Engineer: The target is a MoaD/ThiS family protein from a Thermoprotei archaeon: MKVNVYFYGVLKKFAGYSHIEVEVEENTSIKKLVRAVIKKINKADFAERFYDRNRDFVKPDIVVLINDKDINLLEGEKTIIKEGNKIVFIPSIHGG
The starting nanobody, numbered sequentially along the chain: EVQLVESGGGLVQAGGSLRLSCVASGIIVEDHLLAWYRQPPGNERDWVATIDGDMLVYADSVKGRFTVSRDNAKNTLYLQMNSLEPEDTATYYCWDHKNRIWGQGTLVTVSS

A model of the two together, with the target as the first chain:
Amino acid sequence: MKVNVYFYGVLKKFAGYSHIEVEVEENTSIKKLVRAVIKKINKADFAERFYDRNRDFVKPDIVVLINDKDINLLEGEKTIIKEGNKIVFIPSIHGG
Amino acid sequence: EVQLVESGGGLVQAGGSLRLSCVASGIIVEDHLLAWYRQPPGNERDWVATIDGDMLVYADSVKGRFTVSRDNAKNTLYLQMNSLEPEDTATYYCWDHKNRIWGQGTLVTVSS
Repeated sequence: MKVNVYFYGVLKKFAGYSHIEVEVEENTSIKKLVRAVIKKINKADFAERFYDRNRDFVKPDIVVLINDKDINLLEGEKTIIKEGNKIVFIPSIHGG
Repeated sequence: EVQLVESGGGLVQAGGSLRLSCVASGIIVEDHLLAWYRQPPGNERDWVATIDGDMLVYADSVKGRFTVSRDNAKNTLYLQMNSLEPEDTATYYCWDHKNRIWGQGTLVTVSS
């Protein structure tokens, strides 16, 4: 299935794109999508800003939205994504 | 302690305008990623807009109609809502991402 991923702030700069389309397996969690995004972008400076190795997820300062819903109001990093979902990553300029 | 207090909600006719305020204490609004969310009756809380420094990001459904801003001297976040539609009816919440803190909400009702 395909999902649309949008980057804002410094993530747009490091990714080299404002938006990408990512193909993943059906019933993929947002956690697994994050790993797929890192692999697709394939840039060390992007991964360094984006990914927290200790959490195996995004940095805490990064807002994660699935169809305009904050994952903290859903099932967090275990939230299942669906075909055509809009995924948004917004980093804080102040850190988390 | 951190507190966010929303105000300015009310009843407005479709096509009208309203400005919401979110007064913060315990943080400096200029230094935080802040956001507006809204919860329509019987629905989940949806993201509306984010402000962080000079970065402004809007949900597609409000782009061009809503403007987020802040007044650093009053430590206040604003949401200017124009061209209101009945589907904008919701309780509007202010959010501080760093502290994971919600305000109490302010109700906006848009009549047709």
Everything discussed here, structures and outcomes alike, is a computational prediction, not an assay result. Trial 1 is V57K/R100M. What do the old residues touch, and how does the pair fare?

Analyst: Val57, in CDR2, lies against the target's Tyr8 and Ile90. Arg100, in CDR3, uses its side chain to hydrogen-bond the backbone of the target's Pro60. The double mutant is far inferior by the score, so the starting design remains the template. The model finds no reliable placement for the variant, so no new contacts can be read. Lysine's charge probably suits the mostly nonpolar surface at Tyr8 and Ile90 poorly, though R100M may share the blame.

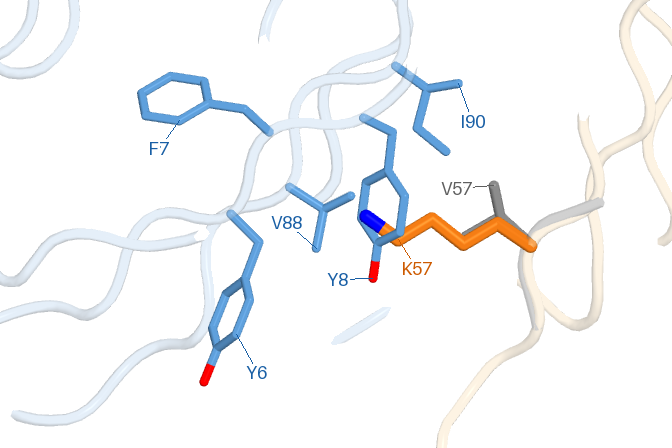
V57K laid onto the earlier design's pose, with the old side chain gray, the new one orange and target residues including Tyr8 and Ile90 blue. Here and below, any dashes link polar atoms that lie close in one sampled model; some don't hold up in repeat predictions, and the text doesn't count them.

Engineer: Trial 2 is T50N/D52N, both in CDR2. What is there beforehand?

Analyst: Thr50 rests on the target's Ile90. Asp52 does more: its side chain hydrogen-bonds the target's Ser92 and His94 and the backbone of Ile93, and it also lies against Ile93. With both asparagines in place, the modelled interface deteriorates sharply and its geometry becomes too uncertain to interpret. The template is unchanged. One possible cause is Asn50, which sets a larger, more polar group beside Ile90, but the two mutations are not separated.

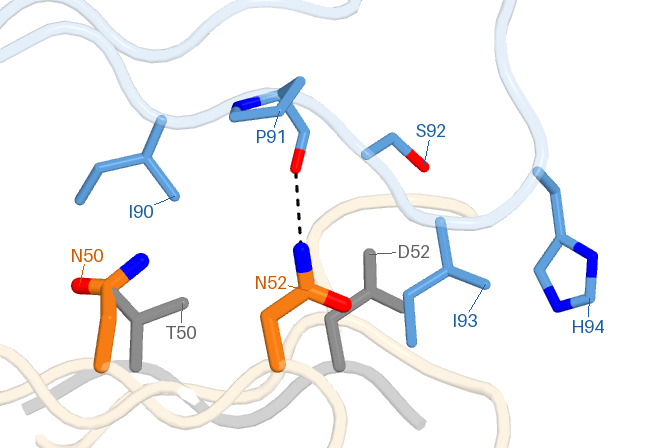
T50N and D52N, with target residues Ile90, Ser92, Ile93 and His94 among those drawn.

Engineer: Trial 3 is H32N/D52L, one mutation in CDR1 and one in CDR2. What happens?

Analyst: His32 only grazes the target's His94, while Asp52 still has the hydrogen bonds just described. The result is a large predicted loss, and the template stands. Again the model commits to no dependable pose. Leucine has no polar group with which to replace aspartate's hydrogen bonds, which is the likelier problem, since His32 has little contact to lose.

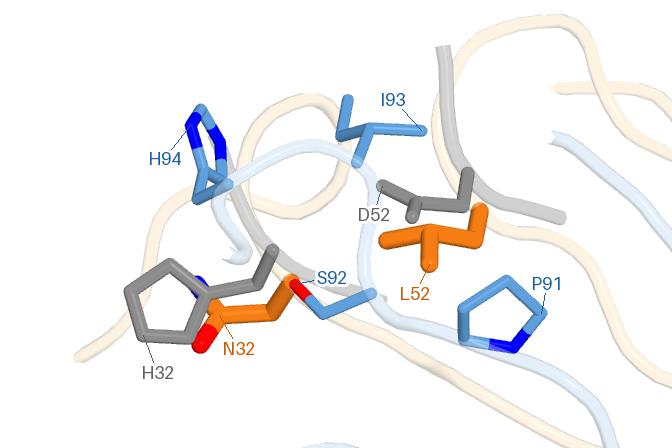
H32N and D52L near target residues Ser92, Ile93 and His94.

Engineer: Trial 4 is D31E/D52T. How does position 52 take threonine, with Glu31 alongside?

Analyst: Asp31, in CDR1, merely brushes the target's His94, and Asp52 has the same contacts as before. This variant is superior by the score and becomes the new template. Thr52 gives up the bonds to Ser92 and His94 but keeps its side-chain hydrogen bond to the backbone of Ile93 and its contact with that residue. Glu31 still just brushes His94. Nearby, the binder's Met55 moves from the target's Ile90 to Gly9, and Trp47 loses its contact with Ile90. Threonine, small and uncharged yet able to hydrogen-bond, may simply fit here, but the gain belongs to the pair.

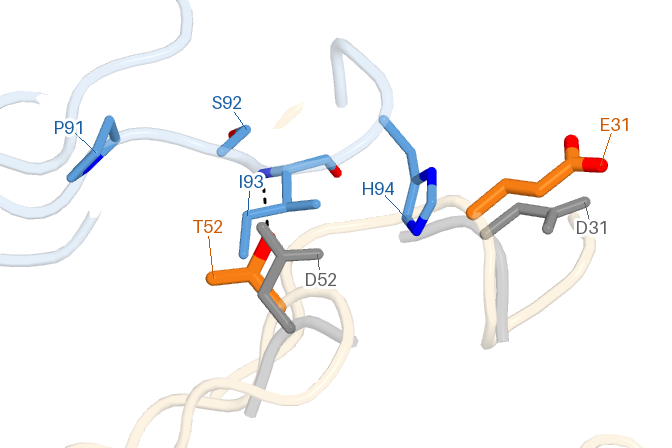
D31E and D52T, with target residues Ser92, Ile93 and His94 among those drawn.

Engineer: Trial 5 is L33Y/G53Y. What do leucine and glycine do before the change?

Analyst: Leu33, in CDR1, sits against the target's Val63 and Ser92. Gly53, in CDR2, lightly touches Ile93 and His94. The double tyrosine variant heavily underperforms the template in silico and is dropped, with no trustworthy pose to examine. Tyrosine is bulkier than either residue it replaces, so crowding is a reasonable guess, at one position or both.

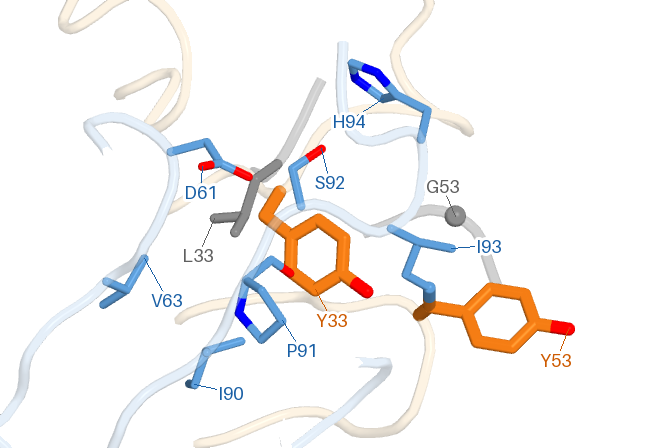
L33Y and G53Y, with target residues including Val63, Ser92, Ile93 and His94.

Engineer: Trial 6 is E30S/V57I. What changes in CDR1 and CDR2?

Analyst: In the current template, Glu30 barely reaches the target's His94, and Val57 lies between Tyr8 and Ile90. The modelled interface improves, and this pair is carried forward. Ser30 now skims the target's Gly95 and Gly96, while Ile57 keeps both of valine's partners. Isoleucine is slightly larger and just as nonpolar, so it may fill that site better. Whether Ser30 helps cannot be told from this trial.

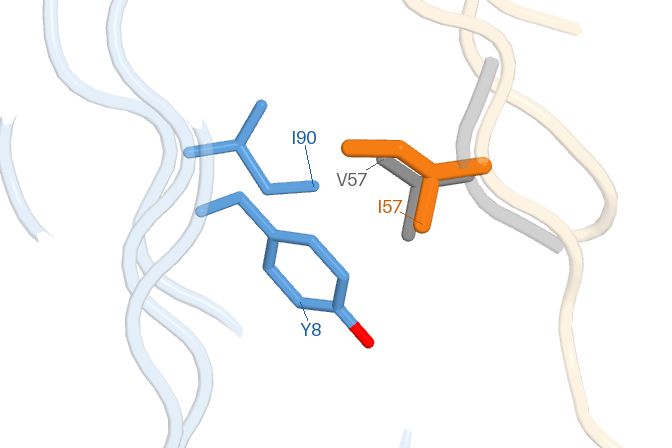
V57I beside target residues Tyr8 and Ile90.

Engineer: Trial 7 is S30N/R100I. What is at stake?

Analyst: Ser30 has only its slight touch on the target's Gly95 and Gly96, whereas Arg100 still holds the backbone of Pro60 through its side chain. The outcome is a large predicted loss, and the template stays. The model gives no pose worth reading. Isoleucine cannot make arginine's hydrogen bond, which probably matters, though S30N is present too.

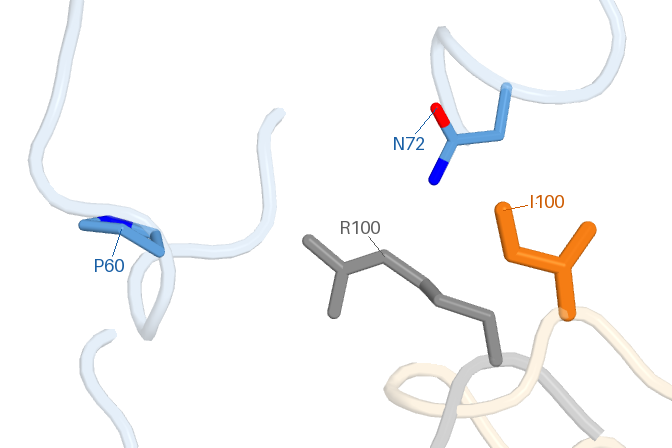
R100I, with target residues Pro60 and Asn72 drawn.

Engineer: Trial 8 is a lone mutation, V29I, in CDR1. Does it register?

Analyst: Val29 has no lasting contact with the target. The variant scores about level with the template, which is kept. Ile29 makes no lasting contact either, and the two side chains are much alike, so a neutral result is unsurprising.

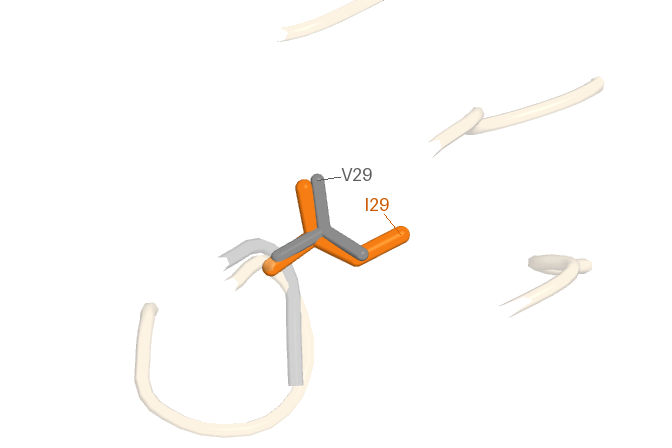
V29I, with no target residue close enough to be drawn.

Engineer: Trial 9 is T50W/I57M, both in CDR2. What do they replace?

Analyst: Thr50 now only skims the target's Ile90, and Ile57 lies on Tyr8 and Ile90. The variant is far inferior to the template by the score and is not kept. Its predicted pose is too unsure to show where either new side chain goes. Tryptophan is much larger than threonine and may not fit, but I57M could contribute as well.

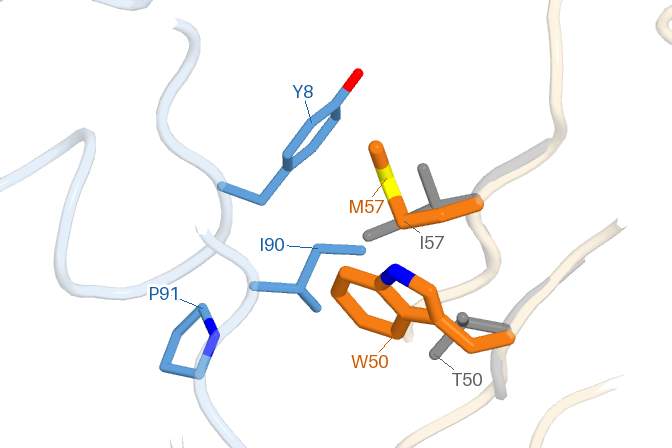
T50W and I57M laid onto the earlier design's pose, with target residues Tyr8, Ile90 and Pro91.

Engineer: Trial 10 is S30E alone. What does it show?

Analyst: Ser30 has just its faint contact with the target's Gly95 and Gly96. Putting glutamate back leaves the score essentially where it is, and the template keeps Ser30. Glu30 has no steady partner on the target. Since serine and glutamate come out nearly equal here, V57I probably supplies most of the gain in trial 6.

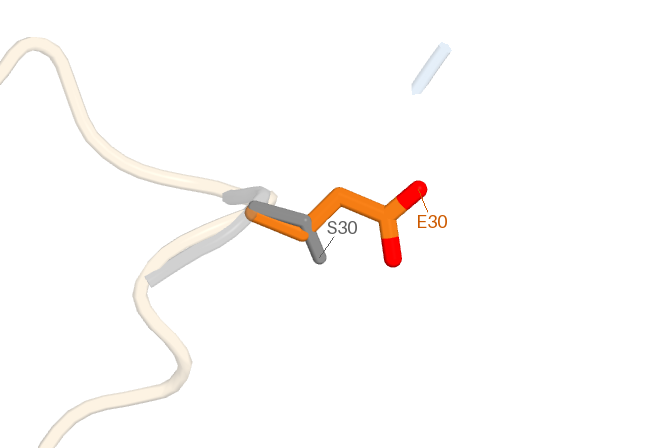
S30E, with no target residue near enough to be drawn.

Engineer: Trial 11 is S30R/I57T. How does the CDR2 site respond?

Analyst: Ser30 contributes little, and Ile57 touches both Tyr8 and Ile90 of the target. The pair underperforms the template in silico, by a clear margin though not a drastic one. Arg30 finds no stable contact, and Thr57 stays on Tyr8 but loses Ile90. Threonine is less greasy than isoleucine, which probably weakens this nonpolar contact.

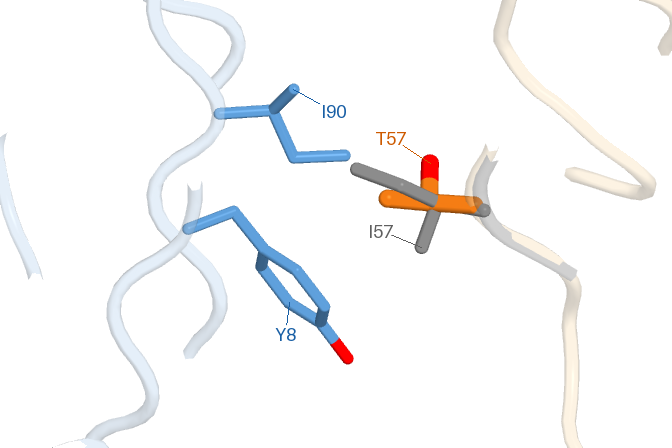
I57T beside target residues Tyr8 and Ile90.

Engineer: Trial 12 is S30H/T52M. What does Thr52 have to lose?

Analyst: Its side chain hydrogen-bonds the backbone of the target's Ile93 and rests on that residue, while Ser30 only skims Gly95 and Gly96. The modelled interface deteriorates badly, and the template is retained. No new contacts can be assigned with confidence. Methionine is nonpolar and a poor substitute for threonine's hydrogen bond, a likely factor, though His30 is not ruled out.

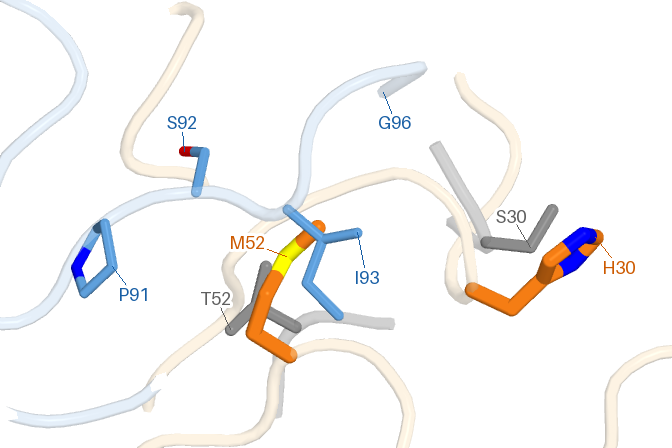
S30H and T52M, with target residues including Ser92, Ile93 and Gly96.

Engineer: Trial 13 is T52I/G53N. Isoleucine is branched like threonine, so is shape enough?

Analyst: Thr52 has the same bond and contact with the target's Ile93, and Gly53 lightly touches that residue. The score falls a long way, so the template stands, and the pose is once more unresolved. Isoleucine lacks threonine's hydroxyl, so a lost hydrogen bond is a plausible cause. Asn53, bulkier than glycine, may also hurt.

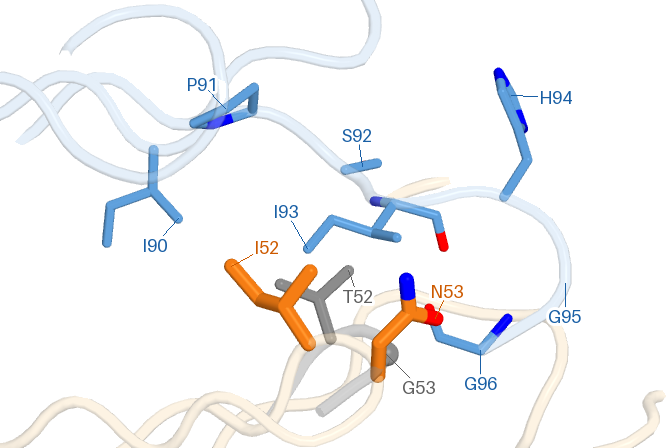
T52I and G53N laid onto the earlier design's pose, with target residues including Ile93 and His94.

Engineer: Trial 14 is W95H alone, in CDR3. What does the tryptophan do?

Analyst: Trp95 makes only marginal contact with the target's Asp70 and Asn72. Histidine is superior by the score, and the variant becomes the template. His95 still brushes Asp70 but no longer reaches Asn72. Contacts this slight do not explain the predicted gain, though as a single mutation it can be credited to W95H.

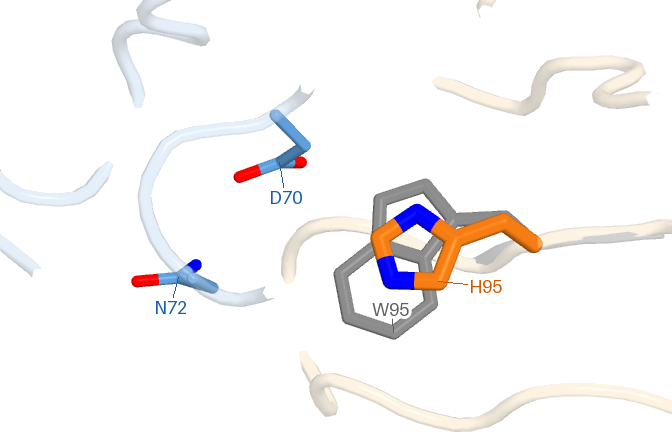
W95H near target residues Asp70 and Asn72.

Engineer: Trial 15 is T52D/H95W, which puts back two residues of the starting design. What follows?

Analyst: Thr52 holds the target's Ile93, and His95 grazes Asp70. The reversal brings a large predicted loss, and the template is unchanged. Asp52 keeps threonine's contacts and adds a hydrogen bond to His94, yet that does not rescue the score. Trp95 has no steady contact. Elsewhere, the binder's Glu44 loses its salt bridge with the target's Lys69, and Met55 trades Gly9 and Ile93 for Ile90. Given trial 14, Trp95 probably accounts for part of the loss.

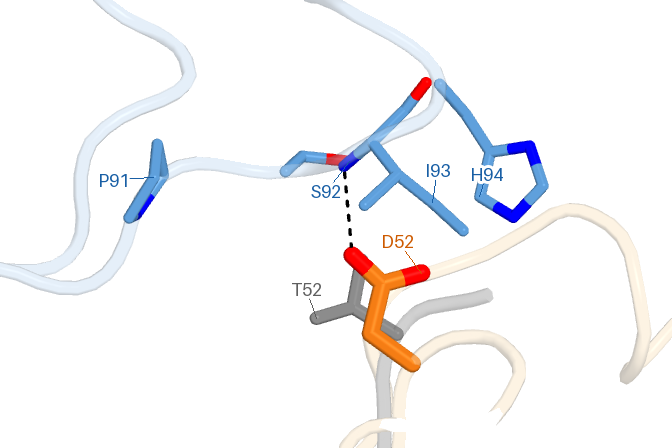
T52D, with target residues Ser92, Ile93 and His94 among those drawn.

Engineer: Trial 16 is G53F/D54N, both in CDR2. What does the phenylalanine find?

Analyst: Gly53 barely meets the target's Ile93, and Asp54 has no steady contact. The pair is inferior to the template by the score, plainly but not drastically. Phe53 does gain a contact with Ile93, but Thr52 loses both its hydrogen bond and its contact there, and Met55 leaves Ile93 too. The bulky ring probably displaces these neighbours. Asn54 still touches nothing steadily.

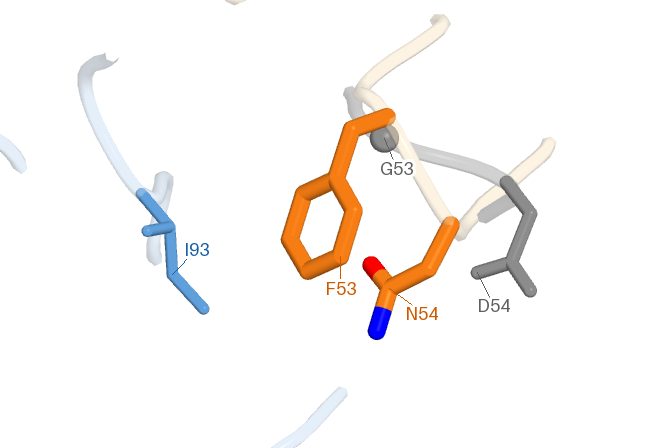
G53F and D54N, with target residue Ile93 drawn.

Engineer: That is the last trial. Which design stands?

Analyst: The template from trial 14, which carries E30S, D31E, D52T, V57I and W95H. It is far superior to the starting design by the score, and its modelled interface is a confident one.
The final sequence: EVQLVESGGGLVQAGGSLRLSCVASGIIVSEHLLAWYRQPPGNERDWVATITGDMLIYADSVKGRFTVSRDNAKNTLYLQMNSLEPEDTATYYCHDHKNRIWGQGTLVTVSS

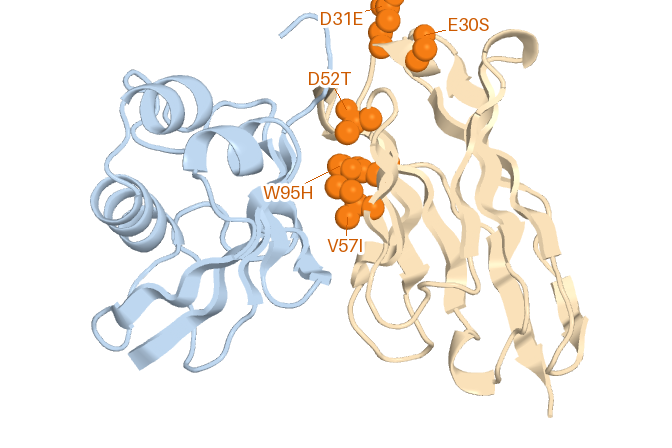
The whole final complex, target pale blue and binder pale orange, with the side chains that differ from the start as orange spheres.

Engineer: What does this target want from a binder?

Analyst: The predictions favor a nonpolar, branched side chain at position 57, against the target's Tyr8 and Ile90. Isoleucine does best, while lysine, methionine and threonine all come with losses, each alongside another mutation. At 52 they favor threonine, small and able to hydrogen-bond the backbone of Ile93. Leucine, isoleucine and methionine all fail there, again in pairs.

Glycine is best kept at 53, since tyrosine, asparagine and phenylalanine each appear in a losing pair. Thr50, Leu33 and Arg100 also look worth keeping, though no trial tests them alone. Histidine is preferred to tryptophan at 95, for reasons the contacts leave open. Positions 29 and 30 touch little, and V29I and S30E are neutral.

Much of the modelled interface is framework that no trial alters. Acidic Glu44 and Asp46 pair with the target's Lys69, and Asp60 pairs with Lys86. Trp47 covers Leu65, Asp68 and Ile90, and Tyr37 hydrogen-bonds Asp70. In CDR3, His97 bonds the backbone of Pro60 and Ile62. The sensible course is to leave these in place, and to avoid charge at 57, purely greasy side chains at 52 and bulk at 53.